# A nanobody at a helix and strand surface of a DUF1814 protein

A surface that mixes hydrocarbon, charge and backbone poses a problem of compensation. Covering nonpolar side chains is usually favorable, but a polar group stripped of water needs a new partner. The site considered here, on a DUF1814-containing protein from Pseudomonadota, offered this mixture across helices, strands and loops. The sequence used may represent a single domain of the protein.

Target sequence: MAFRDTYRKQVALLVRVLPLIAEESCFALKGGTAINLFVRDMPRLSVAIDLTYAPVAPRAESLAAIDAAMKRIMARIQKAIPDAKINQAGSEGAITRLIVRQGGVQTKIEVTPVLRGCV

Starting nanobody (VHH): QVQLVESGGGLVQAGGSLRLSCAASRRTDSFLRMAWFRQAPGKEREFVAKILWSYDYTTYGDSVKGRFTISRDKGKNTVYLQMDSLKPEDTAVYYCAAKDLFNLGPFGGGYNYWGQGTQVTVSS

Backbone model:
């Protein structure tokens, strides 16, 4: 099964990262469903964790909460997985994306701010 | 489908100790966390302890902090609850629960698998 080593490494990284994200109650999986893990004999492997910010709040307040939560997630990952490398990106002064790399595989964590202020 | 089987319950005097075990029926490579809950007669089920499966990060309910310790042995697919300084208030059925990567719901929500429970009775 050596030719499945990348898949096994990818699953292992997801299993290590997901609980650390789950500590942030303000995020939900986009669509409210499970992350899909796929290989060729199944649907495509997903290497991205797509989140939405669940609270209804003004844009500036939401972005500040997202930034704080993403910083906490990054700190937890760095403590739990010391050899991981983390790149961050964002908009309007808030971190909205983390790319976590370890052992030749990576996982993207991305938060889409959902604005409900027009209702 | 995963079966969780608890063991180690029984009758013990106040101040005593018990160690609960919960074995999963298959390999736990995809488990995100395991936890212990308890339910006394006439009360709602109460969170006791959880452990993140990939690393020994533990969280405890306030009523058991400092007295109970959750641990795991990944090679045996087993989670443990060491219960020290037991009190009559700890009398309950103790349930094991697990969350799996391949059966995710909302983050922070629930557990996919539950054991049938083991009785712990602490006498004065």
């Amino acid at each position: 099964m050596a030719f499945r080593d990348t898949y096994r490494k990818q699953v292992a990284l997801l299993v290590r990262v997901l609980p650390l994200i789950a500590e942030e109650s303000c995020f939900a999986l986009k669509g409210g469903t499970a992350i899909n893990l796929f290989v060729r004999d199944m649907p495509r492997l997903s290497v991205a964790i797509d989140l939405t910010y669940a609270p209804v709040a003004p844009r500036a307040e939401s972005l500040a909460a997202i930034d704080a939560a993403m910083k906490r997630i990054m700190a937890r990952i760095q403590k739990a997985i010391p050899d991981a490398k983390i790149n961050q990106a964002g908009s309007e002064g808030a971190i909205t994306r983390l790319i976590v790399r370890q052992g030749g595989v990576q996982t993207k964590i991305e938060v889409t701010p959902v604005l409900r202020g027009c209702v | 489908q995963v079966q969780l089987v608890e063991s180690g319950g029984g009758l013990v005097q106040a101040g005593g100790s018990l160690r609960l075990s919960c074995a999963a029926s298959r390999r736990t490579d995809s488990f995100l966390r395991m936890a212990w809950f308890r339910q006394a007669p006439g009360k709602e089920r109460e969170f006791v302890a959880k452990i993140l499966w990939s690393y020994d990060y533990t969280t405890y309910g306030d009523s058991v902090k400092g007295r109970f310790t959750i641990s795991r042995d990944k090679g045996k697919n087993t989670v443990y609850l060491q219960m020290d300084s037991l009190k009559p208030e700890d009398t309950a059925v103790y349930y094991c629960a697990a969350k799996d990567l391949f059966n995710l719901g909302p983050f922070g929500g629930g557990y996919n698998y539950w054991g049938q429970g083991t009785q712990v009775t602490v006498s004065s």

Residues are numbered sequentially along each chain, with no antibody numbering scheme. All structures and outcomes below are predictions, and none was checked by experiment. The starting nanobody, which served as the first lead, could not be placed reliably on the target.

## 1. S54→D and L101→M

The variant carrying S54→D in CDR2 and L101→M in CDR3 ranked higher than the starting design and became the current lead. A defined pose emerged in which the binder's M101 lay against target F38, a suitable partner for a flexible, nonpolar side chain. D54 made no persistent contact. The methionine was the more visible contributor, but the effects of the two edits could not be separated.

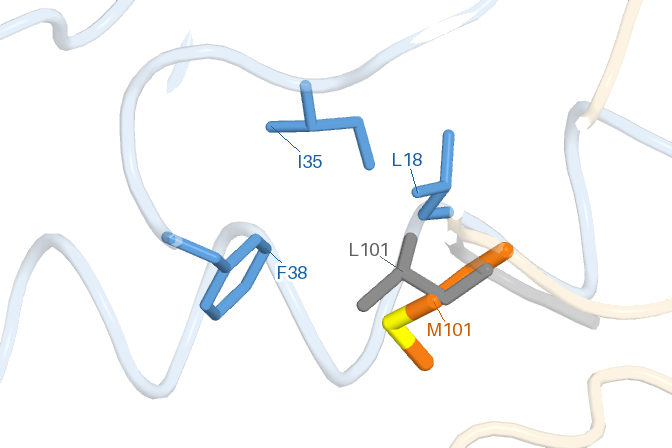
L101→M near target L18, I35 and F38, with the old binder overlaid on the new pose, the old side chain gray, the new one orange and target residues blue. Here and below, any dashes link polar atoms that lie close in one sampled model; the discussion ignores those that don't recur across predictions.

## 2. Y55→V, P106→R and F107→P

Combining Y55→V in CDR2 with P106→R and F107→P in CDR3 ranked far lower, and no reliable pose remained. In the current lead, Y55 had rested on target L20 and A80 and hydrogen-bonded to the backbone of R16. P106 had only grazed target F27 and A28. F107 had nestled among target I21, A22, E24, F27, A28, L29 and L51, with a main-chain hydrogen bond to F27. Proline lacks both an aromatic ring and an amide hydrogen, making F107→P a plausible cause, though any of the edits could have contributed.

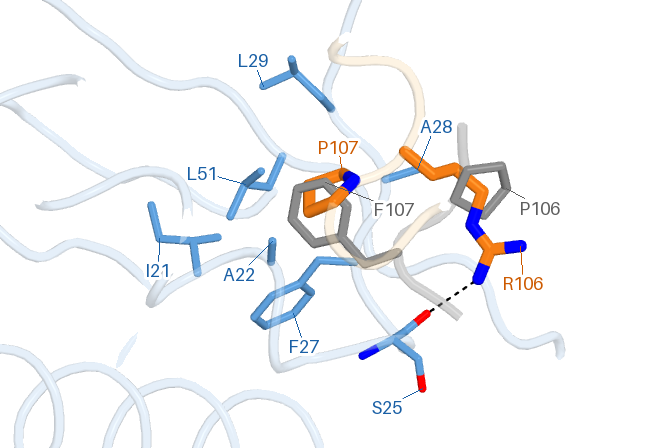
F107→P and P106→R beside target I21, A22, F27, A28, L29 and L51.

## 3. Y55→V, K99→P and N103→S

Y55→V, this time with K99→P and N103→S in CDR3, also ranked far lower. The pose was again lost. Neither K99 nor N103 had held a lasting contact, whereas valine could not reproduce the reach of Y55 or its hydrogen bond to target R16. That loss may have mattered, but proline could also have distorted CDR3.

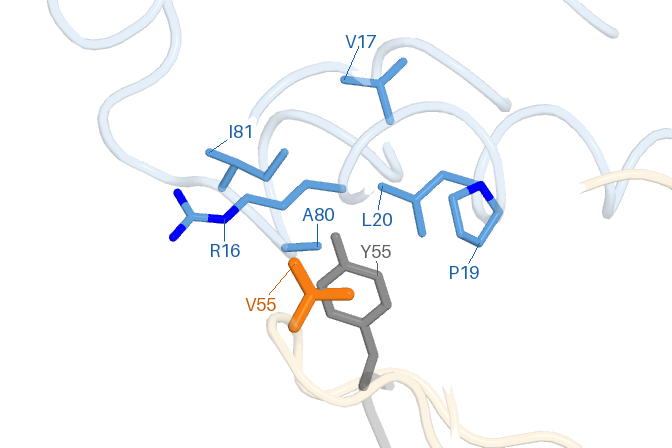
Y55→V near target R16, P19, L20, A80 and I81.

## 4. Y55→I

On its own, Y55→I ranked far below the current lead. The model no longer settled on a pose. Isoleucine was chemically suited to target L20 and A80, but it is shorter than tyrosine and has no hydroxyl for the R16 backbone. With the loops as they then stood, the nanobody apparently depended on tyrosine's reach or its hydrogen bond.

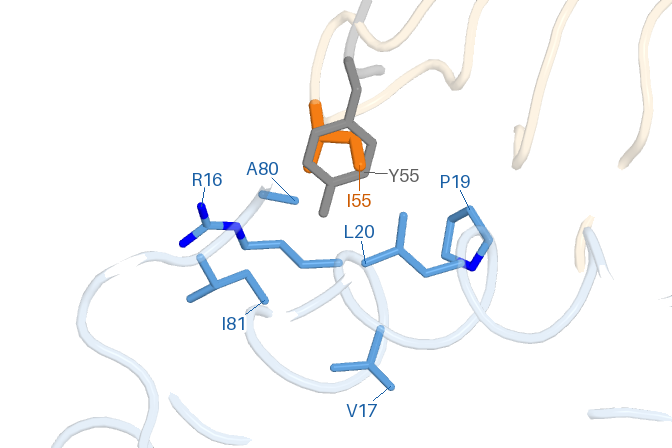
Y55→I alongside target R16, L20, A80 and I81.

## 5. L104→V

The CDR3 edit L104→V ranked far lower. L104 had made only glancing contact with target L18 and L29, yet the valine variant had no dependable pose. Such light contacts did not explain so large an effect. Valine's shorter reach, or its branching next to the backbone, may have disturbed the loop.

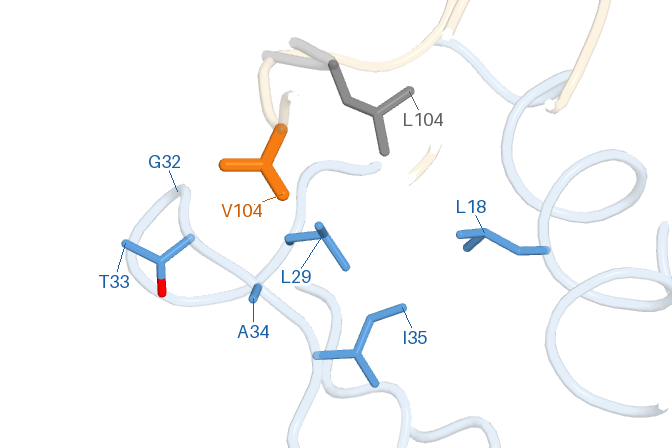
L104→V among target L18, L29, A34 and I35.

## 6. P106→Y

With P106→Y, the nanobody ranked higher and became the current lead. Where proline had skimmed target F27 and A28, tyrosine lay against A28 and A54, whose small side chains leave room for a broad ring.

The binder's G105 also gained a main-chain hydrogen bond with target L29, while L32 in CDR1 met target L18 and L104 met A22. Binder Y57 lost its contact with target K79. Removing proline's constraint may have let CDR3 settle along the target strand, adding to any benefit from the ring.

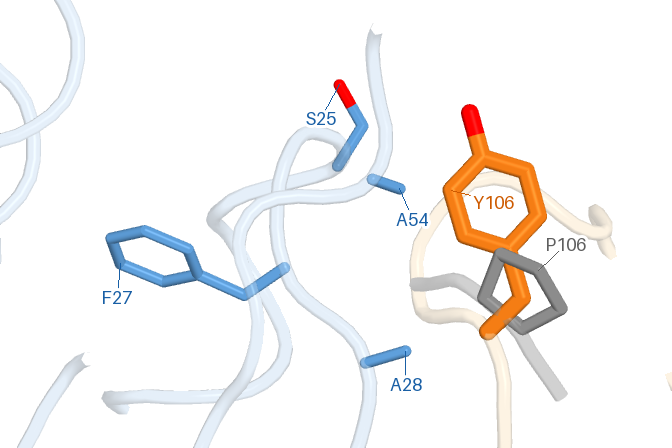
P106→Y next to target S25, F27, A28 and A54.

## 7. D54→W

D54→W in CDR2 ranked far lower. Aspartate had only brushed target V15, and with tryptophan the nanobody could not be placed with confidence. An indole would seem a better neighbor for valine than a carboxylate, but its bulk may not have fitted while L52 and Y55 stood nearby.

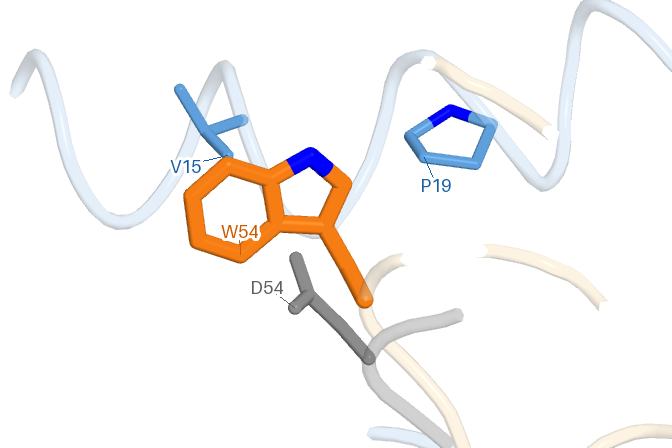
D54→W near target V15 and P19.

## 8. L52→A, D54→W and Y55→I

Together, the CDR2 edits L52→A, D54→W and Y55→I ranked higher, and all were carried into the current lead. L52 had leaned on target E23, whereas A52 met P19. W54 turned a marginal contact with target V15 into a firm one. I55 gave up tyrosine's hydrogen bond and its contact with P19, but kept R16, L20 and A80 and reached I81. The unedited Y57 gained contacts with target L20 and E23 and a hydrogen bond to R76, while L104 lost its contact with A22.

Both D54→W and Y55→I had ranked far lower alone, the latter before Y106 was present. Smaller residues at 52 and 55 may have made room for tryptophan and let CDR2 reseat on the helices. No edit could take sole credit, because their value evidently depended on context.

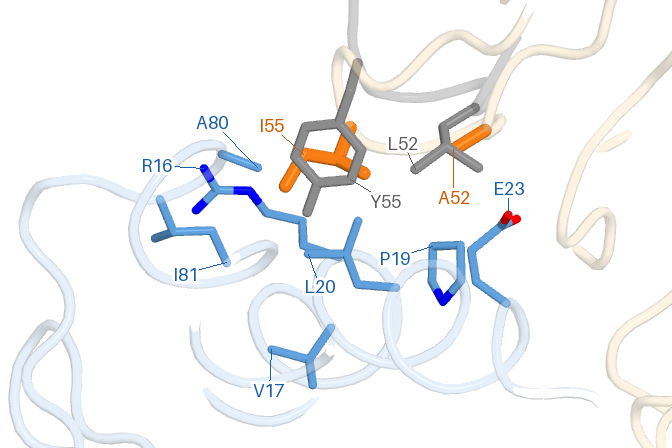
Y55→I and L52→A facing target R16, P19, L20, E23, A80 and I81.

## 9. Y57→I and F107→A

Pairing Y57→I in CDR2 with F107→A in CDR3 ranked far lower. No credible pose survived. Y57 had spanned target L20, E23 and R76, and isoleucine could not replace its hydrogen bond to R76. Alanine's methyl group could hardly fill the space that F107 had occupied among target I21, A22, F27, L29 and L51. Either loss might have been enough.

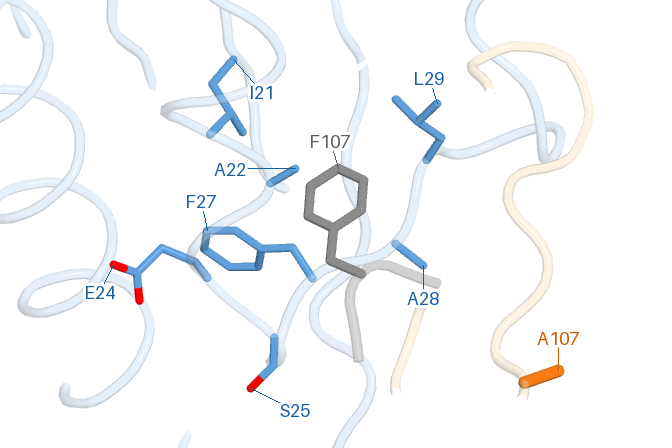
F107→A near target I21, A22, F27 and L29, with the variant overlaid on the earlier design's pose.

## 10. Y57→K

The single edit Y57→K ranked far lower. This variant also lacked a reliable pose. Lysine could in principle have paired with target E23, but it removed the ring that covered L20 and brought a positive charge toward R76. This mixed patch appeared better served by a neutral aromatic residue with a polar tip.

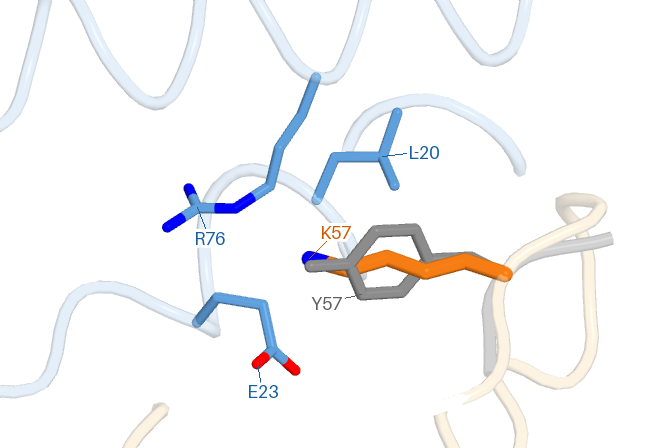
Y57→K beside target L20, E23 and R76, with the variant superimposed on the earlier design's pose.

## 11. F102→W

F102→W in CDR3 left the ranking about the same, so F102 stayed. Tryptophan preserved the contact with target I35 and extended to F38. The position had room for a larger ring, but the added contact brought no evident predicted gain.

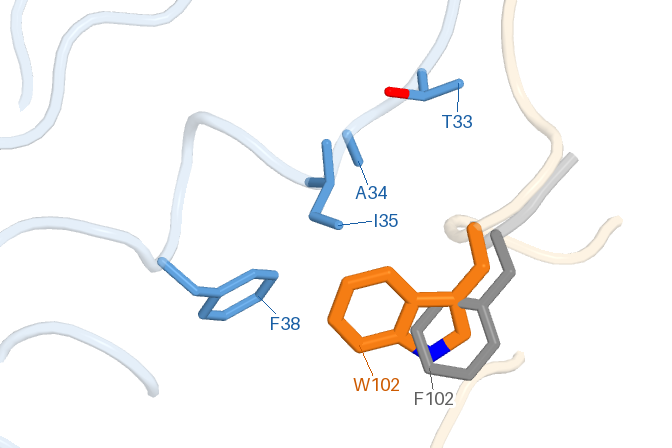
F102→W with target T33, A34, I35 and F38.

## 12. R33→G and Y106→R

A variant with R33→G in CDR1 and Y106→R in CDR3 ranked lower. Glycine abolished the salt bridge from R33 to target E23. R106 still lay against target A28 and A54 but lacked the hydrogen bond that Y106 had made to the S25 backbone in the current lead. The hydrogen bonds from binder Y57 to target R76 and from G105 to L29 also disappeared, as did the contact of F107 with E24. The cost probably reflected this wider loosening and could not be assigned to one edit.

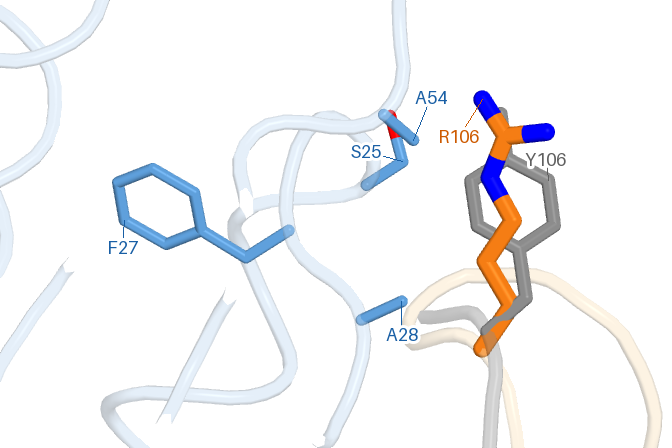
Y106→R next to target S25, F27, A28 and A54.

## 13. F107→L

F107→L alone ranked far below the current lead. Leucine retained target A22 and L29 but lost I21, E24, S25, F27 and L51, along with the main-chain hydrogen bond to F27. Farther away, binder R33 lost its salt bridge to target E23, I55 left L20 and Y106 left A54. Nonpolar character was therefore not enough. The flat phenyl ring seemed to fill the space between helix and strand in a way that steadied the whole interface.

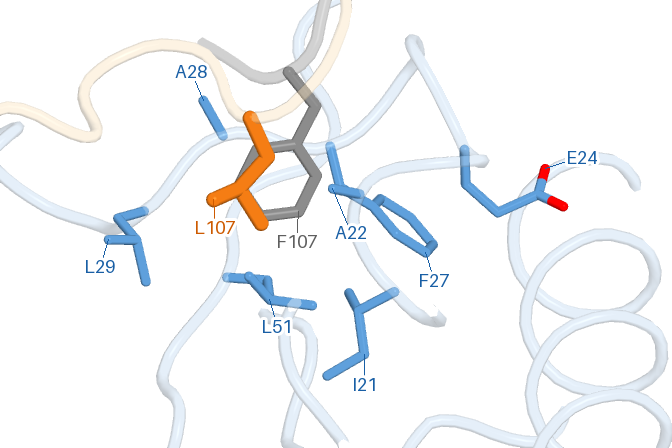
F107→L amid target I21, A22, E24, F27, L29 and L51.

## 14. A52→P and G105→V

A52→P in CDR2 with G105→V in CDR3 ranked about level with the current lead, and neither was kept. P52 still met target P19, and V105 maintained the main-chain hydrogen bond with L29, which requires no particular side chain. Binder R33 lost its salt bridge to target E23, and Y57 lost its E23 contact and its hydrogen bond to R76. The unchanged rank suggested that these interactions were dispensable here or were offset in some way the contacts did not reveal.

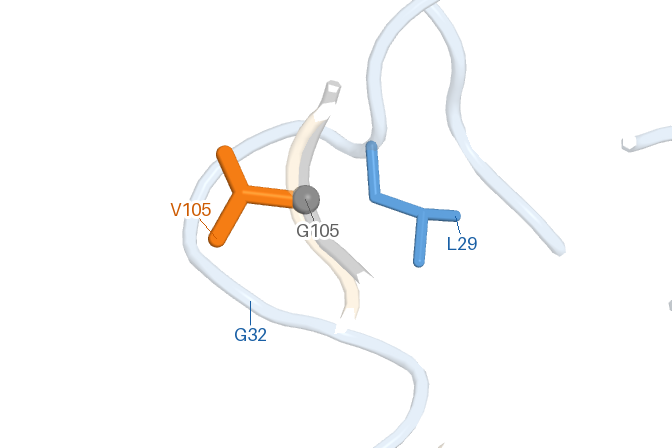
G105→V beside target L29 and G32.

## 15. W54→A and I55→V

Trimming CDR2 with W54→A and I55→V ranked lower. A54 still touched target V15 and also met R16, while V55 kept R16, L20 and A80 but no longer reached I81. The pose persisted, unlike in the earlier V55 variants. Smaller side chains probably buried less nonpolar surface, although each edit's share was unknown.

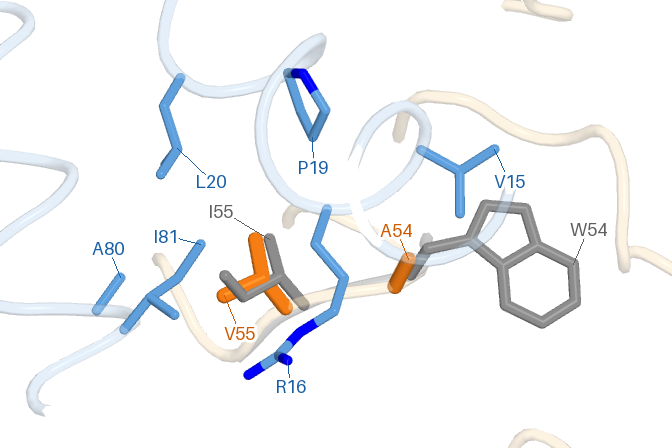
I55→V and W54→A opposite target V15, R16, L20, A80 and I81.

## 16. I55→E, Y57→K and F107→M

The combination of I55→E, Y57→K and F107→M ranked far lower. The model found no dependable placement. Glutamate put a charge where I55 had met target L20, A80 and I81, albeit near R16, and methionine replaced the rigid ring beside target F27 and L29 with a flexible chain. Since Y57→K alone had erased the pose, the result said little about the other two edits.

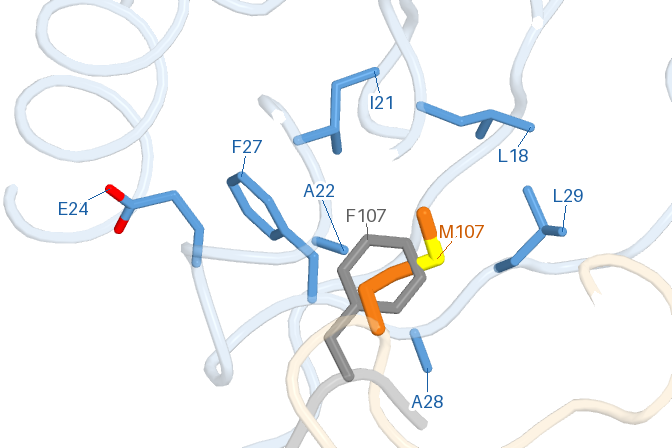
F107→M near target L18, I21, A22, F27 and L29.

## 17. R33→M, G105→I and F107→W

R33→M, G105→I and F107→W together ranked lower. M33 merely grazed target P19 and E23, with no salt bridge, and I105 lost the main-chain bond to L29. W107 kept target I21, A22 and L29, reached L18 and hydrogen-bonded to the F27 backbone, but lost E24, S25 and L51. Binder M101 and L104 both left target L18, Y106 left A28, and L32 gained V15. The larger ring may have displaced its neighbors, though the other edits could also explain the decline.

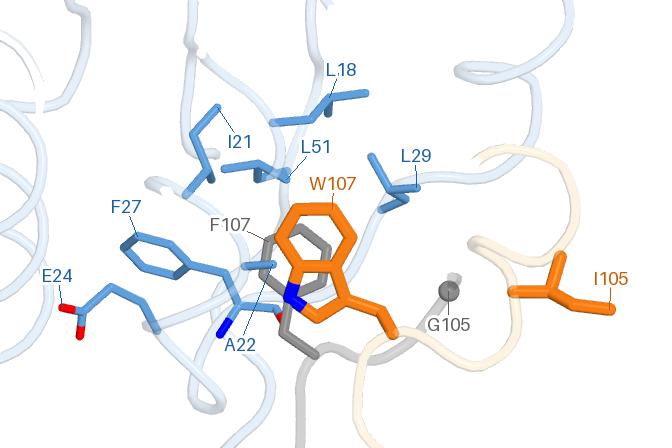
F107→W and G105→I among target L18, I21, A22, F27, L29 and L51.

## 18. G105→W

G105→W made little difference to the ranking and was not retained. Tryptophan preserved the main-chain hydrogen bond with target L29 and added a contact with G32, while binder Y106 lost A28. Gain and loss may have cancelled. As with valine, the position seemed to contribute mainly through its backbone.

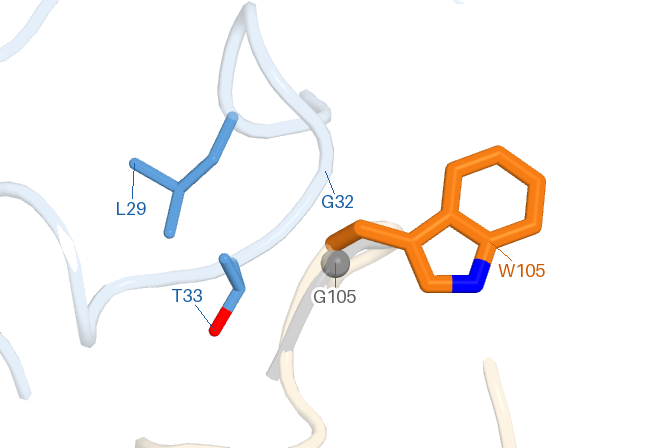
G105→W next to target L29, G32 and T33.

## The final design and the preferences of the site

Variant 8 was the best overall and ranked far higher than the start, with a moderately confident predicted interface. Relative to the starting sequence, it carried L52→A, S54→W, Y55→I, L101→M and P106→Y.

Final nanobody: QVQLVESGGGLVQAGGSLRLSCAASRRTDSFLRMAWFRQAPGKEREFVAKIAWWIDYTTYGDSVKGRFTISRDKGKNTVYLQMDSLKPEDTAVYYCAAKDMFNLGYFGGGYNYWGQGTQVTVSS

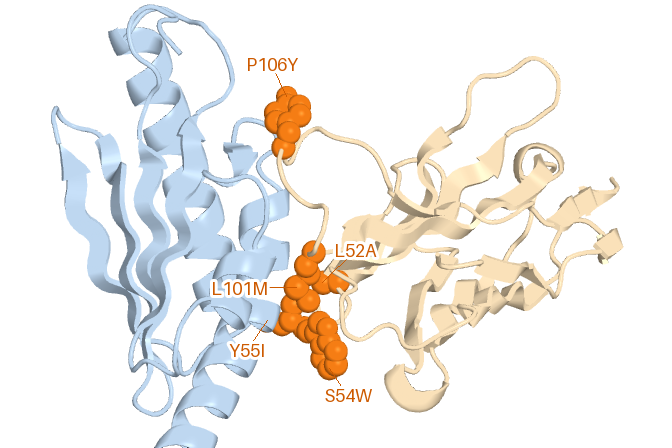
The whole final complex, with the target pale blue, the binder pale orange and side chains that differ from the start shown as orange spheres.

In CDR3, the predictions favored phenylalanine at 107, set between the target's helix and strand, and tyrosine at 106 over target A28 and A54. Main-chain hydrogen bonds from binder 105 and 107 to target L29 and F27 accompanied these contacts. L104 covered target L18 and L29, and M101 ended up against V15 and L18. Position 102 accepted either phenylalanine or tryptophan beside target I35, and 105 tolerated added bulk without benefit.

In CDR2, the favored arrangement was a matched set: a small residue at 52 against target P19, tryptophan at 54 on V15, and isoleucine at 55 reaching L20, A80 and I81. Tyrosine at 57 suited the mixed surface of target L20, E23 and R76. Binder R33 and K50 formed salt bridges with target E23, although the R33 bridge was not always needed to hold the rank.

The predictions argued against leucine at 107, lysine at 57, valine at 104 and shrinking 54 and 55 together. They also warned against introducing W54 or I55 alone, since these residues were favored only as part of the reshaped CDR2.